Mutating a minibinder against a MucB/RseB N-terminal domain-containing protein

The target was a MucB/RseB N-terminal domain-containing protein from the Terrabacteria group, possibly just one domain of it.

Target sequence: MVLHKPSCRMRLMRFDEVLRRTDGPAVASEIDALRTPGRYVLEGVHQVSSGEHWQFRLDIDDAAQTWILERSRGPSSSYRDGIMQDEDGKSEGSFERSLAAGDVTKMALPTQLLWWGRASESLSPVLVQHVGTHSILVTFEHREDQAIRTTLVVDDNDGIARRRIGRGEEATIVTAVRSVSPEEVLPPAEFTPLTDWIRPSY

The site spanned helices, strands and loops. It combined nonpolar target residues (Met84, Phe95, Leu99, Leu114), acidic ones (Asp86, Asp88, Glu96, Asp103), basic ones (Lys106, Arg164, Arg167) and a polar stretch from Ser120 to Ser122.

Starting binder, 86 residues: GVEGMTEEEAIKEGRKLALKHFPEELSNQAFDLLDYYEEKGKTKEGLKNSKAASKKLIKRLKKEPKVKKENVEYFIKLIDNLFKLS

Each variant of this helical minibinder was compared with the working design, meaning the best design up to that point. All mutations were in the binder. Structures and binding effects alike were computed, not measured, and may be mistaken.

Variant 1. With Arg15→Leu and Lys59→Arg, predicted binding was far weaker than for the starting design. In helix 1, Arg15 had hydrogen-bonded to target Ser122 and the Ser120 backbone while lying against Arg143 and Glu144. In helix 3, Lys59 had formed a salt bridge with target Asp88. A leucine side chain cannot make hydrogen bonds, but the variant could not be placed reliably on the target, and neither mutation could be blamed alone. Both were dropped.

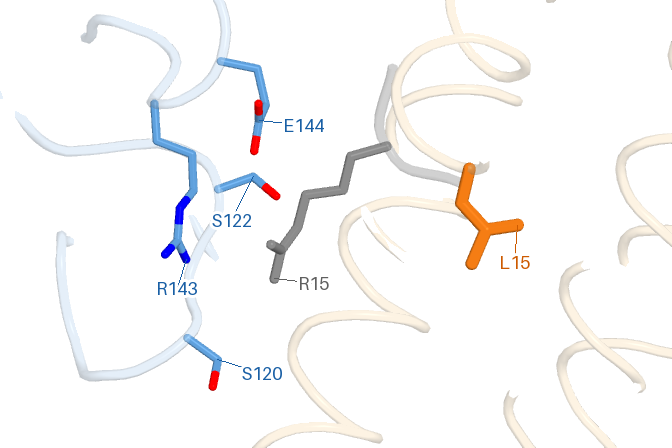
Arg15→Leu laid onto the earlier pose, with the old side chain gray, the new one orange, and target Ser120, Ser122, Arg143 and Glu144 blue. Only one of the repeated predictions is pictured each time, with dashes for its possible hydrogen bonds; a bond that most other predictions lack is treated as absent in the text.

Variant 2. Asp35→Asn was flagged for a large predicted loss of affinity. Asp35, in helix 2, had rested against target Leu114 and the Ser120 to Ser122 stretch, hydrogen-bonding to both the backbone and side chain of Ser122. The variant had no dependable binding geometry. Since asparagine is similar in size, the loss of the charge or of an acceptor oxygen probably mattered. Asp35 stayed.

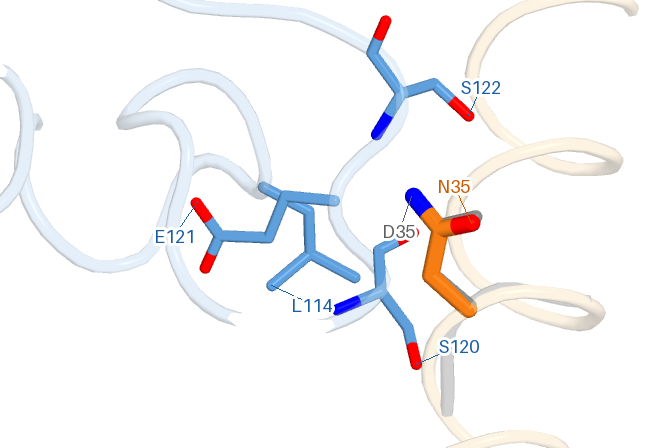
Asp35→Asn laid onto the earlier pose, with target Leu114, Ser120, Glu121 and Ser122.

Variant 3. Arg15→Trp plus Asn49→Phe versus the working design: predicted worse. Trp15 lay against target Ser122, His142, Arg143 and Glu144 but lacked the arginine's hydrogen bonds. In helix 3, Asn49 had only grazed the target, whereas Phe49 met target Gly93 and Arg97. Binder Glu38 gained a salt bridge to target Arg143, while binder Phe31 and Lys56 lost some packing. The new contacts apparently did not repay the lost ones, and the pair was discarded.

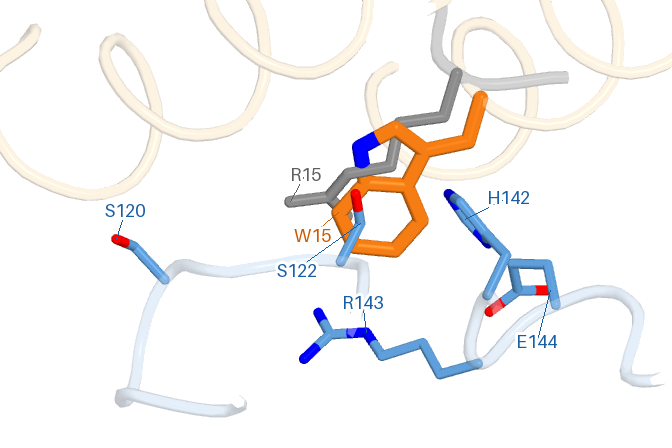
Arg15→Trp with target Ser120, Ser122, His142, Arg143 and Glu144.

Variant 4. Modelled binding strength for Lys56→Phe was higher than for the working design. Lys56, in helix 3, had touched target Met84 and formed a salt bridge with Asp86. Phe56 gave up the bridge and packed against both Met84 and Phe95. Covering this nonpolar patch with a ring was plausibly worth more than the ion pair. Binder Asn49 also gained contact with target Phe95 and a hydrogen bond to the Glu96 backbone, though helix 1 lost some contacts. Phe56 was carried forward.

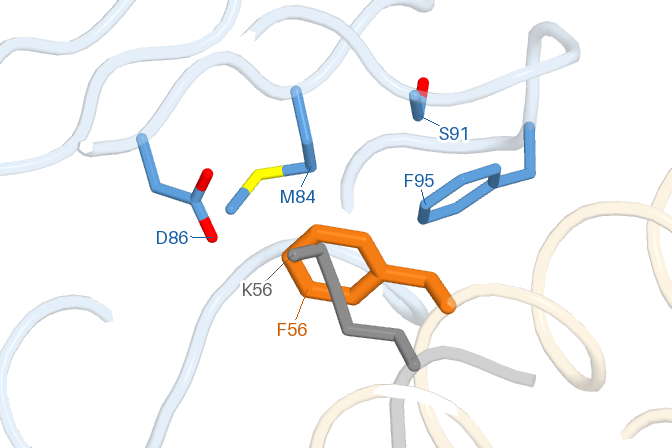
Lys56→Phe with target Met84, Asp86, Ser91 and Phe95.

Variant 5. Asp35→Asn with Ala53→Val drew a flag for a large computed affinity loss. In the working design, Asp35 touched only target Leu114, and Asn35 instead hydrogen-bonded to Ser120. Val53, in helix 3, met target Phe95 and Leu99 as alanine had, but binder Tyr36 and Asn49 lost their hydrogen bonds to target Glu96. The branched valine may have crowded that region, although Asp35→Asn alone had been enough for a large drop earlier. Neither was kept.

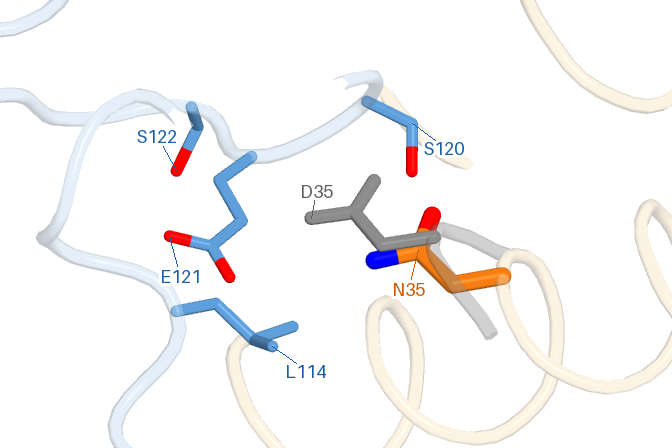
Asp35→Asn with target Leu114, Ser120, Glu121 and Ser122.

Variant 6. Arg15→Pro plus Tyr37→Phe versus the working design: predicted better. Arg15 had hydrogen-bonded to target Ser120 but sat near the like charge of Arg143, while Pro15 merely brushed His142. Position 37, in helix 2, had no lasting target contact with either ring. Binder Asp35 regained its hydrogen bonds to target Ser122, and binder Glu38 traded a bond to target Ser120 for a salt bridge with Arg143. That rearrangement might explain the gain, but neither mutation was isolated. Both entered the working design.

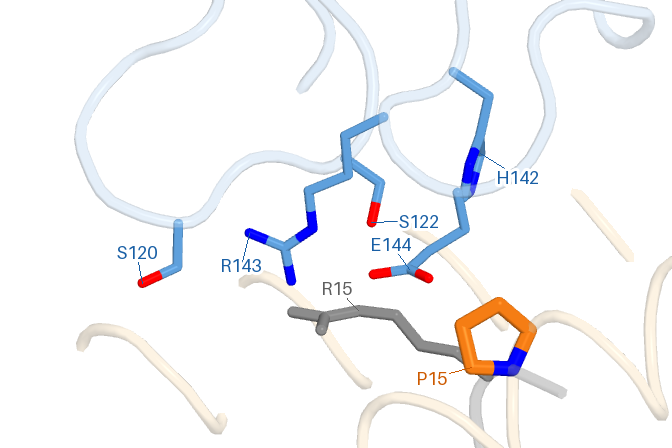
Arg15→Pro with target Ser120, Ser122, His142, Arg143 and Glu144.

Variant 7. With Pro15→Arg and Asp32→Ser, expected binding strength was far lower than for the working design. Position 15 exchanged a faint contact with target His142 for one with Ser120. Asp32, in helix 2, had formed a salt bridge with target Lys106 and leaned on Leu114, whereas Ser32 offered only a hydrogen bond to Lys106. Binder Asp35 also lost its bonds to target Ser122. The missing charge pair was a plausible cause, though this variant could not separate the mutations. Both were set aside.

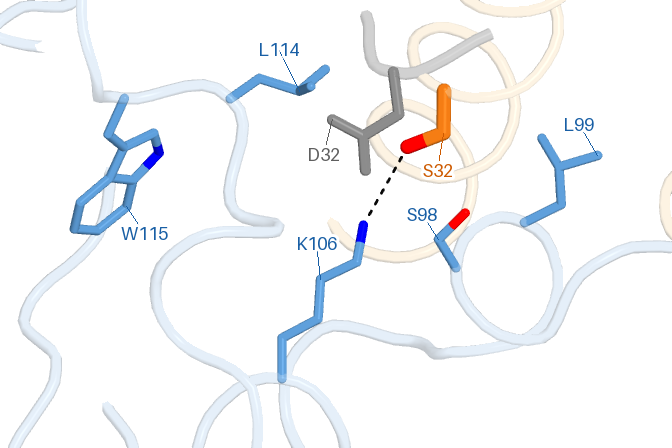
Asp32→Ser with target Ser98, Leu99, Lys106, Leu114 and Trp115.

Variant 8. Asp32→Ser alone was flagged for a steep fall in predicted affinity. The short, neutral serine lost the salt bridge and only skimmed target Ser98, Leu99, Lys106 and Leu114. The bonds from binder Asp35 to target Ser122 vanished again, suggesting that Asp32 also helped seat the next turn of helix 2. Asp32 was retained.

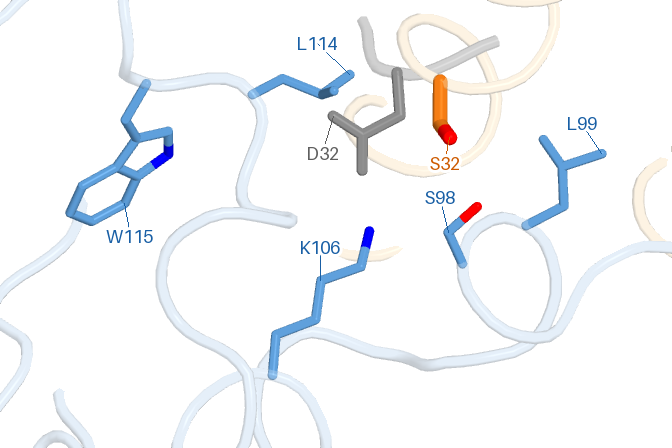
Asp32→Ser beside target Ser98, Leu99, Lys106 and Leu114.

Variant 9. Ala10→Leu plus Pro15→Arg versus the working design: predicted better. Position 10, in helix 1, made no persistent target contact before or after. Arg15 grazed target Ser120 where Pro15 had grazed His142, and binder Asp32 lost its contact with target Leu114 while keeping its salt bridge. These contacts did not explain the gain. Leucine might have improved internal packing, or removing proline might have steadied the helix. Both were adopted, so the working design now carried Leu10, Phe37 and Phe56, with the original Arg15 restored.

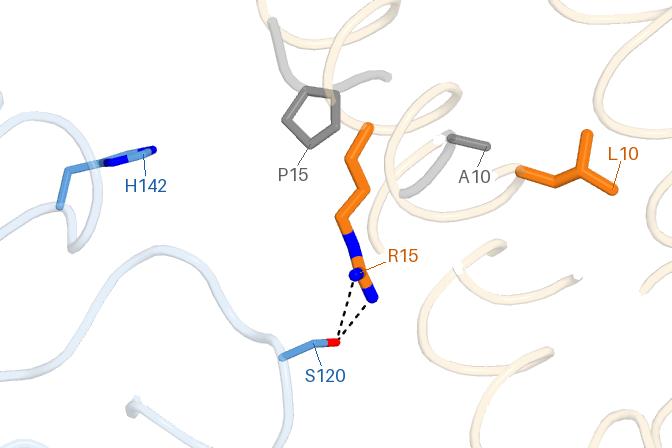
Pro15→Arg and Ala10→Leu with target Ser120 and His142.

Variant 10. Computed binding for Ala30→Val with Asp32→Ser was weaker than for the working design. Position 30, in helix 2, did not engage the target with either side chain. Ser32 replaced the salt bridge to target Lys106 with glancing contacts at Leu99, Lys106 and Leu114, making it the likelier source of the loss. The pair was not kept.

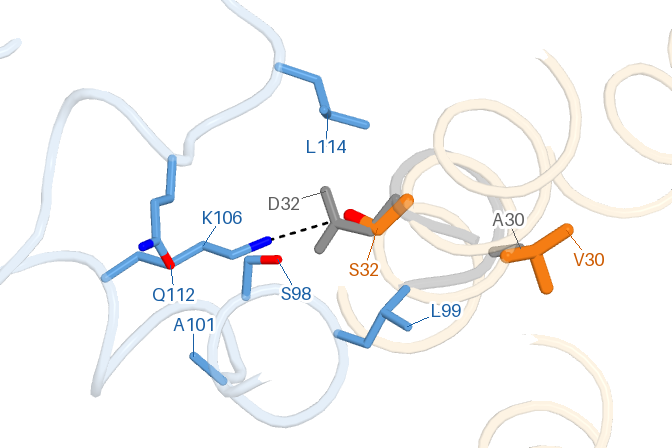
Asp32→Ser and Ala30→Val with target Leu99, Ala101, Lys106 and Leu114.

Variant 11. Asp32→Ser, now alone on the updated working design, was flagged for a large predicted affinity loss. The bridge to target Lys106 again gave way to faint contacts, and binder Asn49 lost its hydrogen bond to the target Glu96 backbone. Because Asp32 no longer packed against target Leu114 in this working design, the result pointed to the charge pair as its main contribution. Serine was rejected.

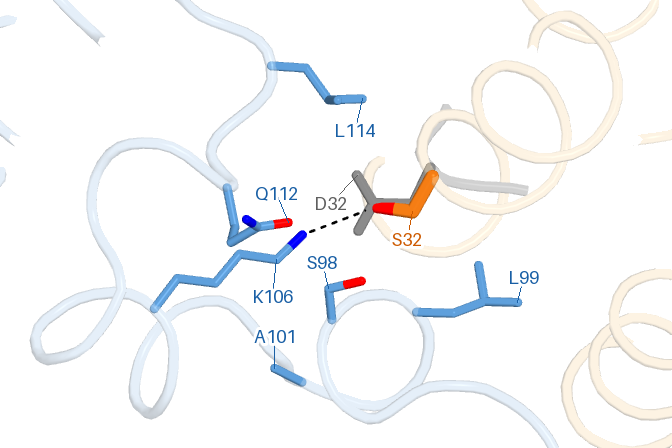
Asp32→Ser with target Ser98, Leu99, Ala101, Lys106, Gln112 and Leu114.

Variant 12. Leu26→Tyr plus Asp32→Pro versus the working design: predicted far worse. Position 26, in helix 2, had no stable target contact either way. Pro32 touched target Leu114 but could not pair with Lys106. Binder Arg60 gained a salt bridge to target Asp86, but binder Glu24 lost its bridge to target Arg164, and binder Asn49 its bond to target Glu96. Besides removing the charge, proline may have distorted helix 2. Both mutations were dropped.

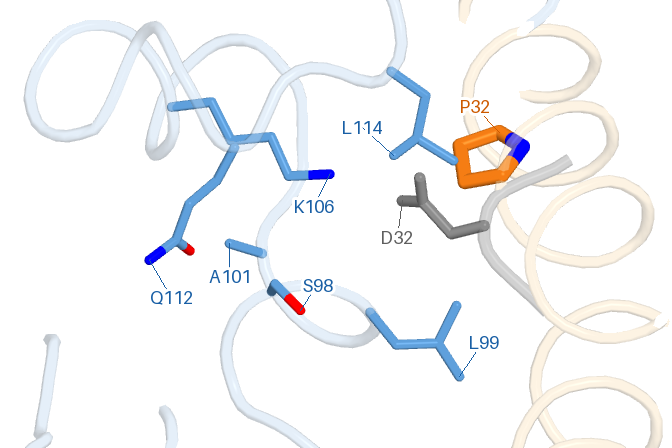
Asp32→Pro with target Ser98, Leu99, Lys106 and Leu114.

Variant 13. Predicted binding strength for Leu17→Val was lower than for the working design. Neither residue at this helix 1 position held a contact with the target, yet binder Lys63 lost a salt bridge to target Glu87. Valine is smaller and less suited to helices than leucine, so an indirect effect through the binder's fold was possible. Leu17 stayed.

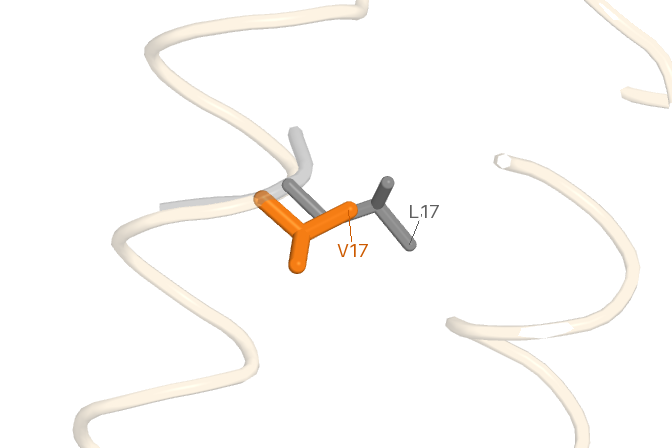
Leu17→Val, with no target residue near enough to be drawn.

Variant 14. Ala30→Val was flagged as making about no difference to predicted affinity. Neither side chain engaged the target, and no contacts changed elsewhere. The position seemed to tolerate the extra bulk without benefiting, and the working design kept Ala30.

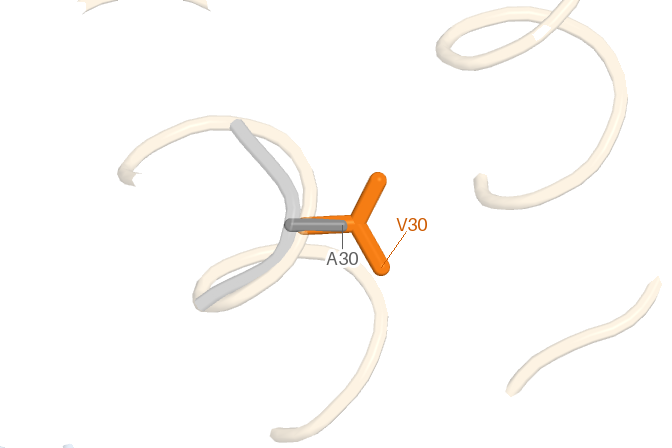
Ala30→Val, with no target residue within drawing range.

Variant 15. Asp32→Ser plus Ile58→Thr versus the working design: predicted far worse. Position 58, in helix 3, had no sustained target contact before or after. The bridge from position 32 to target Lys106 disappeared, as did the bond from binder Asn49 to target Glu96, while binder Phe56 picked up contact with target Ser91. The result resembled Asp32→Ser alone, leaving threonine's effect unresolved. Neither was adopted.

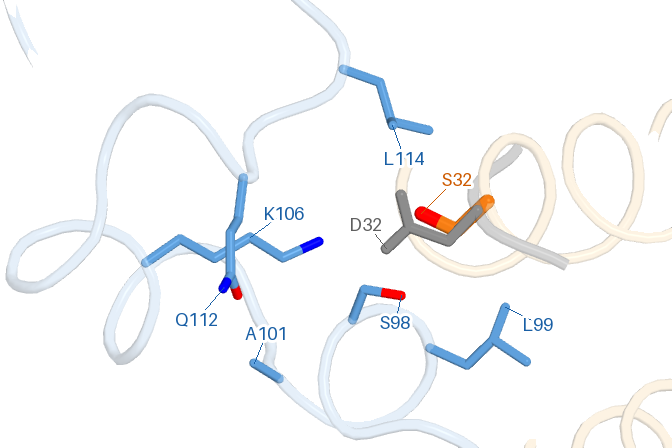
Asp32→Ser near target Ser98, Leu99, Lys106 and Leu114.

Variant 16. With Asp32→Ser and Asn81→Gln, modelled binding was far weaker than for the working design. Neither amide at position 81, in helix 4, made regular contact with the target. Ser32 only brushed target Lys106 where aspartate had paired with it, and binder Asn49 again lost its bond to target Glu96. The serine probably accounted for the drop, and the working design stood.

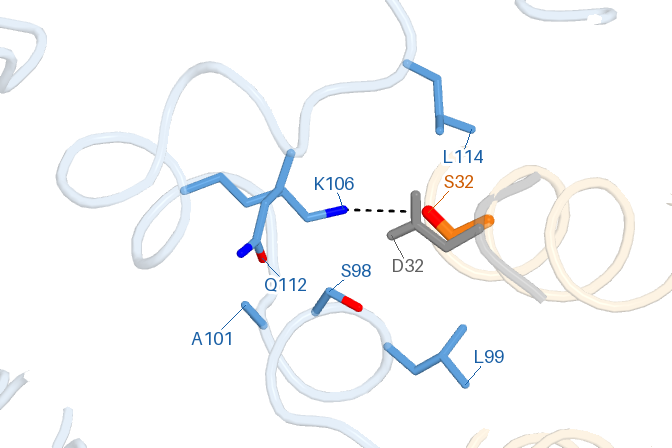
Asp32→Ser with target Leu99, Lys106, Gln112 and Leu114.

Variant 17. Leu17→Val with Asp32→Ser was flagged for a large computed loss of affinity. Position 17 remained outside the interface. The salt bridge to target Lys106 and the bond to the target Glu96 backbone were lost, and a new contact between binder Phe56 and target Ser91 evidently did not compensate. Each mutation had been unfavorable alone, and neither was kept.

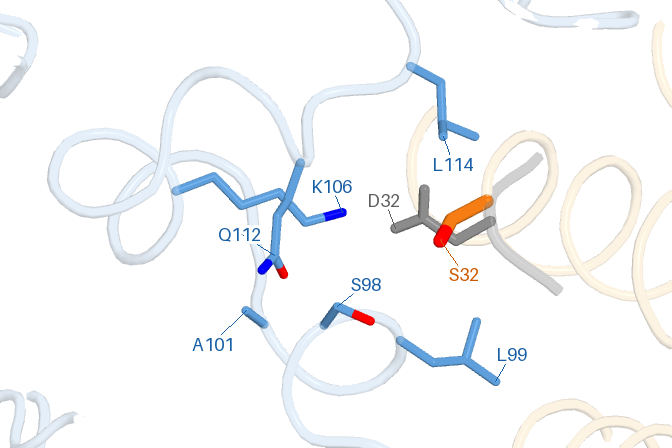
Asp32→Ser among target Ser98, Leu99, Ala101, Lys106 and Leu114.

The best design overall was variant 9, which differed from the start by Ala10→Leu, Tyr37→Phe and Lys56→Phe. It was predicted to bind far better than the start, and its interface was modelled with confidence.

Final sequence: GVEGMTEEELIKEGRKLALKHFPEELSNQAFDLLDYFEEKGKTKEGLKNSKAASKFLIKRLKKEPKVKKENVEYFIKLIDNLFKLS

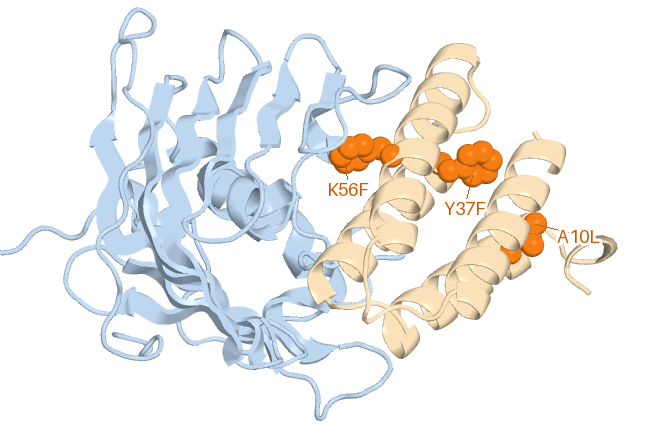
The whole final complex, with the target pale blue, the binder pale orange, and the side chains from Ala10→Leu, Tyr37→Phe and Lys56→Phe as orange spheres.

The predictions favored a binder whose helix 2 matched the target's charged and polar groups. The clearest preference was for aspartate at binder position 32, opposite target Lys106. In the final model, binder Glu24 also paired with target Arg164, binder Ser27 and Asn28 hydrogen-bonded to target Arg167, and binder Tyr36 and Lys40 held target Glu96. Binder Leu19 and Phe31 rested on target Arg167 and Leu114, respectively. These supporting positions were never mutated, so their roles were inferred from the structure.

On helix 3, the predictions favored nonpolar coverage of target Met84, Phe95 and Leu99, supplied by an aromatic ring at position 56 beside the small Ala52 and Ala53. Phe56 was the only gain traced to a single mutation. On either side, binder Asn49 bonded to the target Glu96 backbone and binder Lys63 paired with target Glu87 and Asp88. Leu10 and Phe37 lay outside the interface and arrived with other mutations, so their separate value remained unknown.

The predictions argued against serine or proline at binder position 32, valine at 17, and asparagine at 35, even though Asp35 showed no firm contact in the final model. Leucine and tryptophan at position 15 appeared only in unfavorable pairs, making them less certain things to avoid.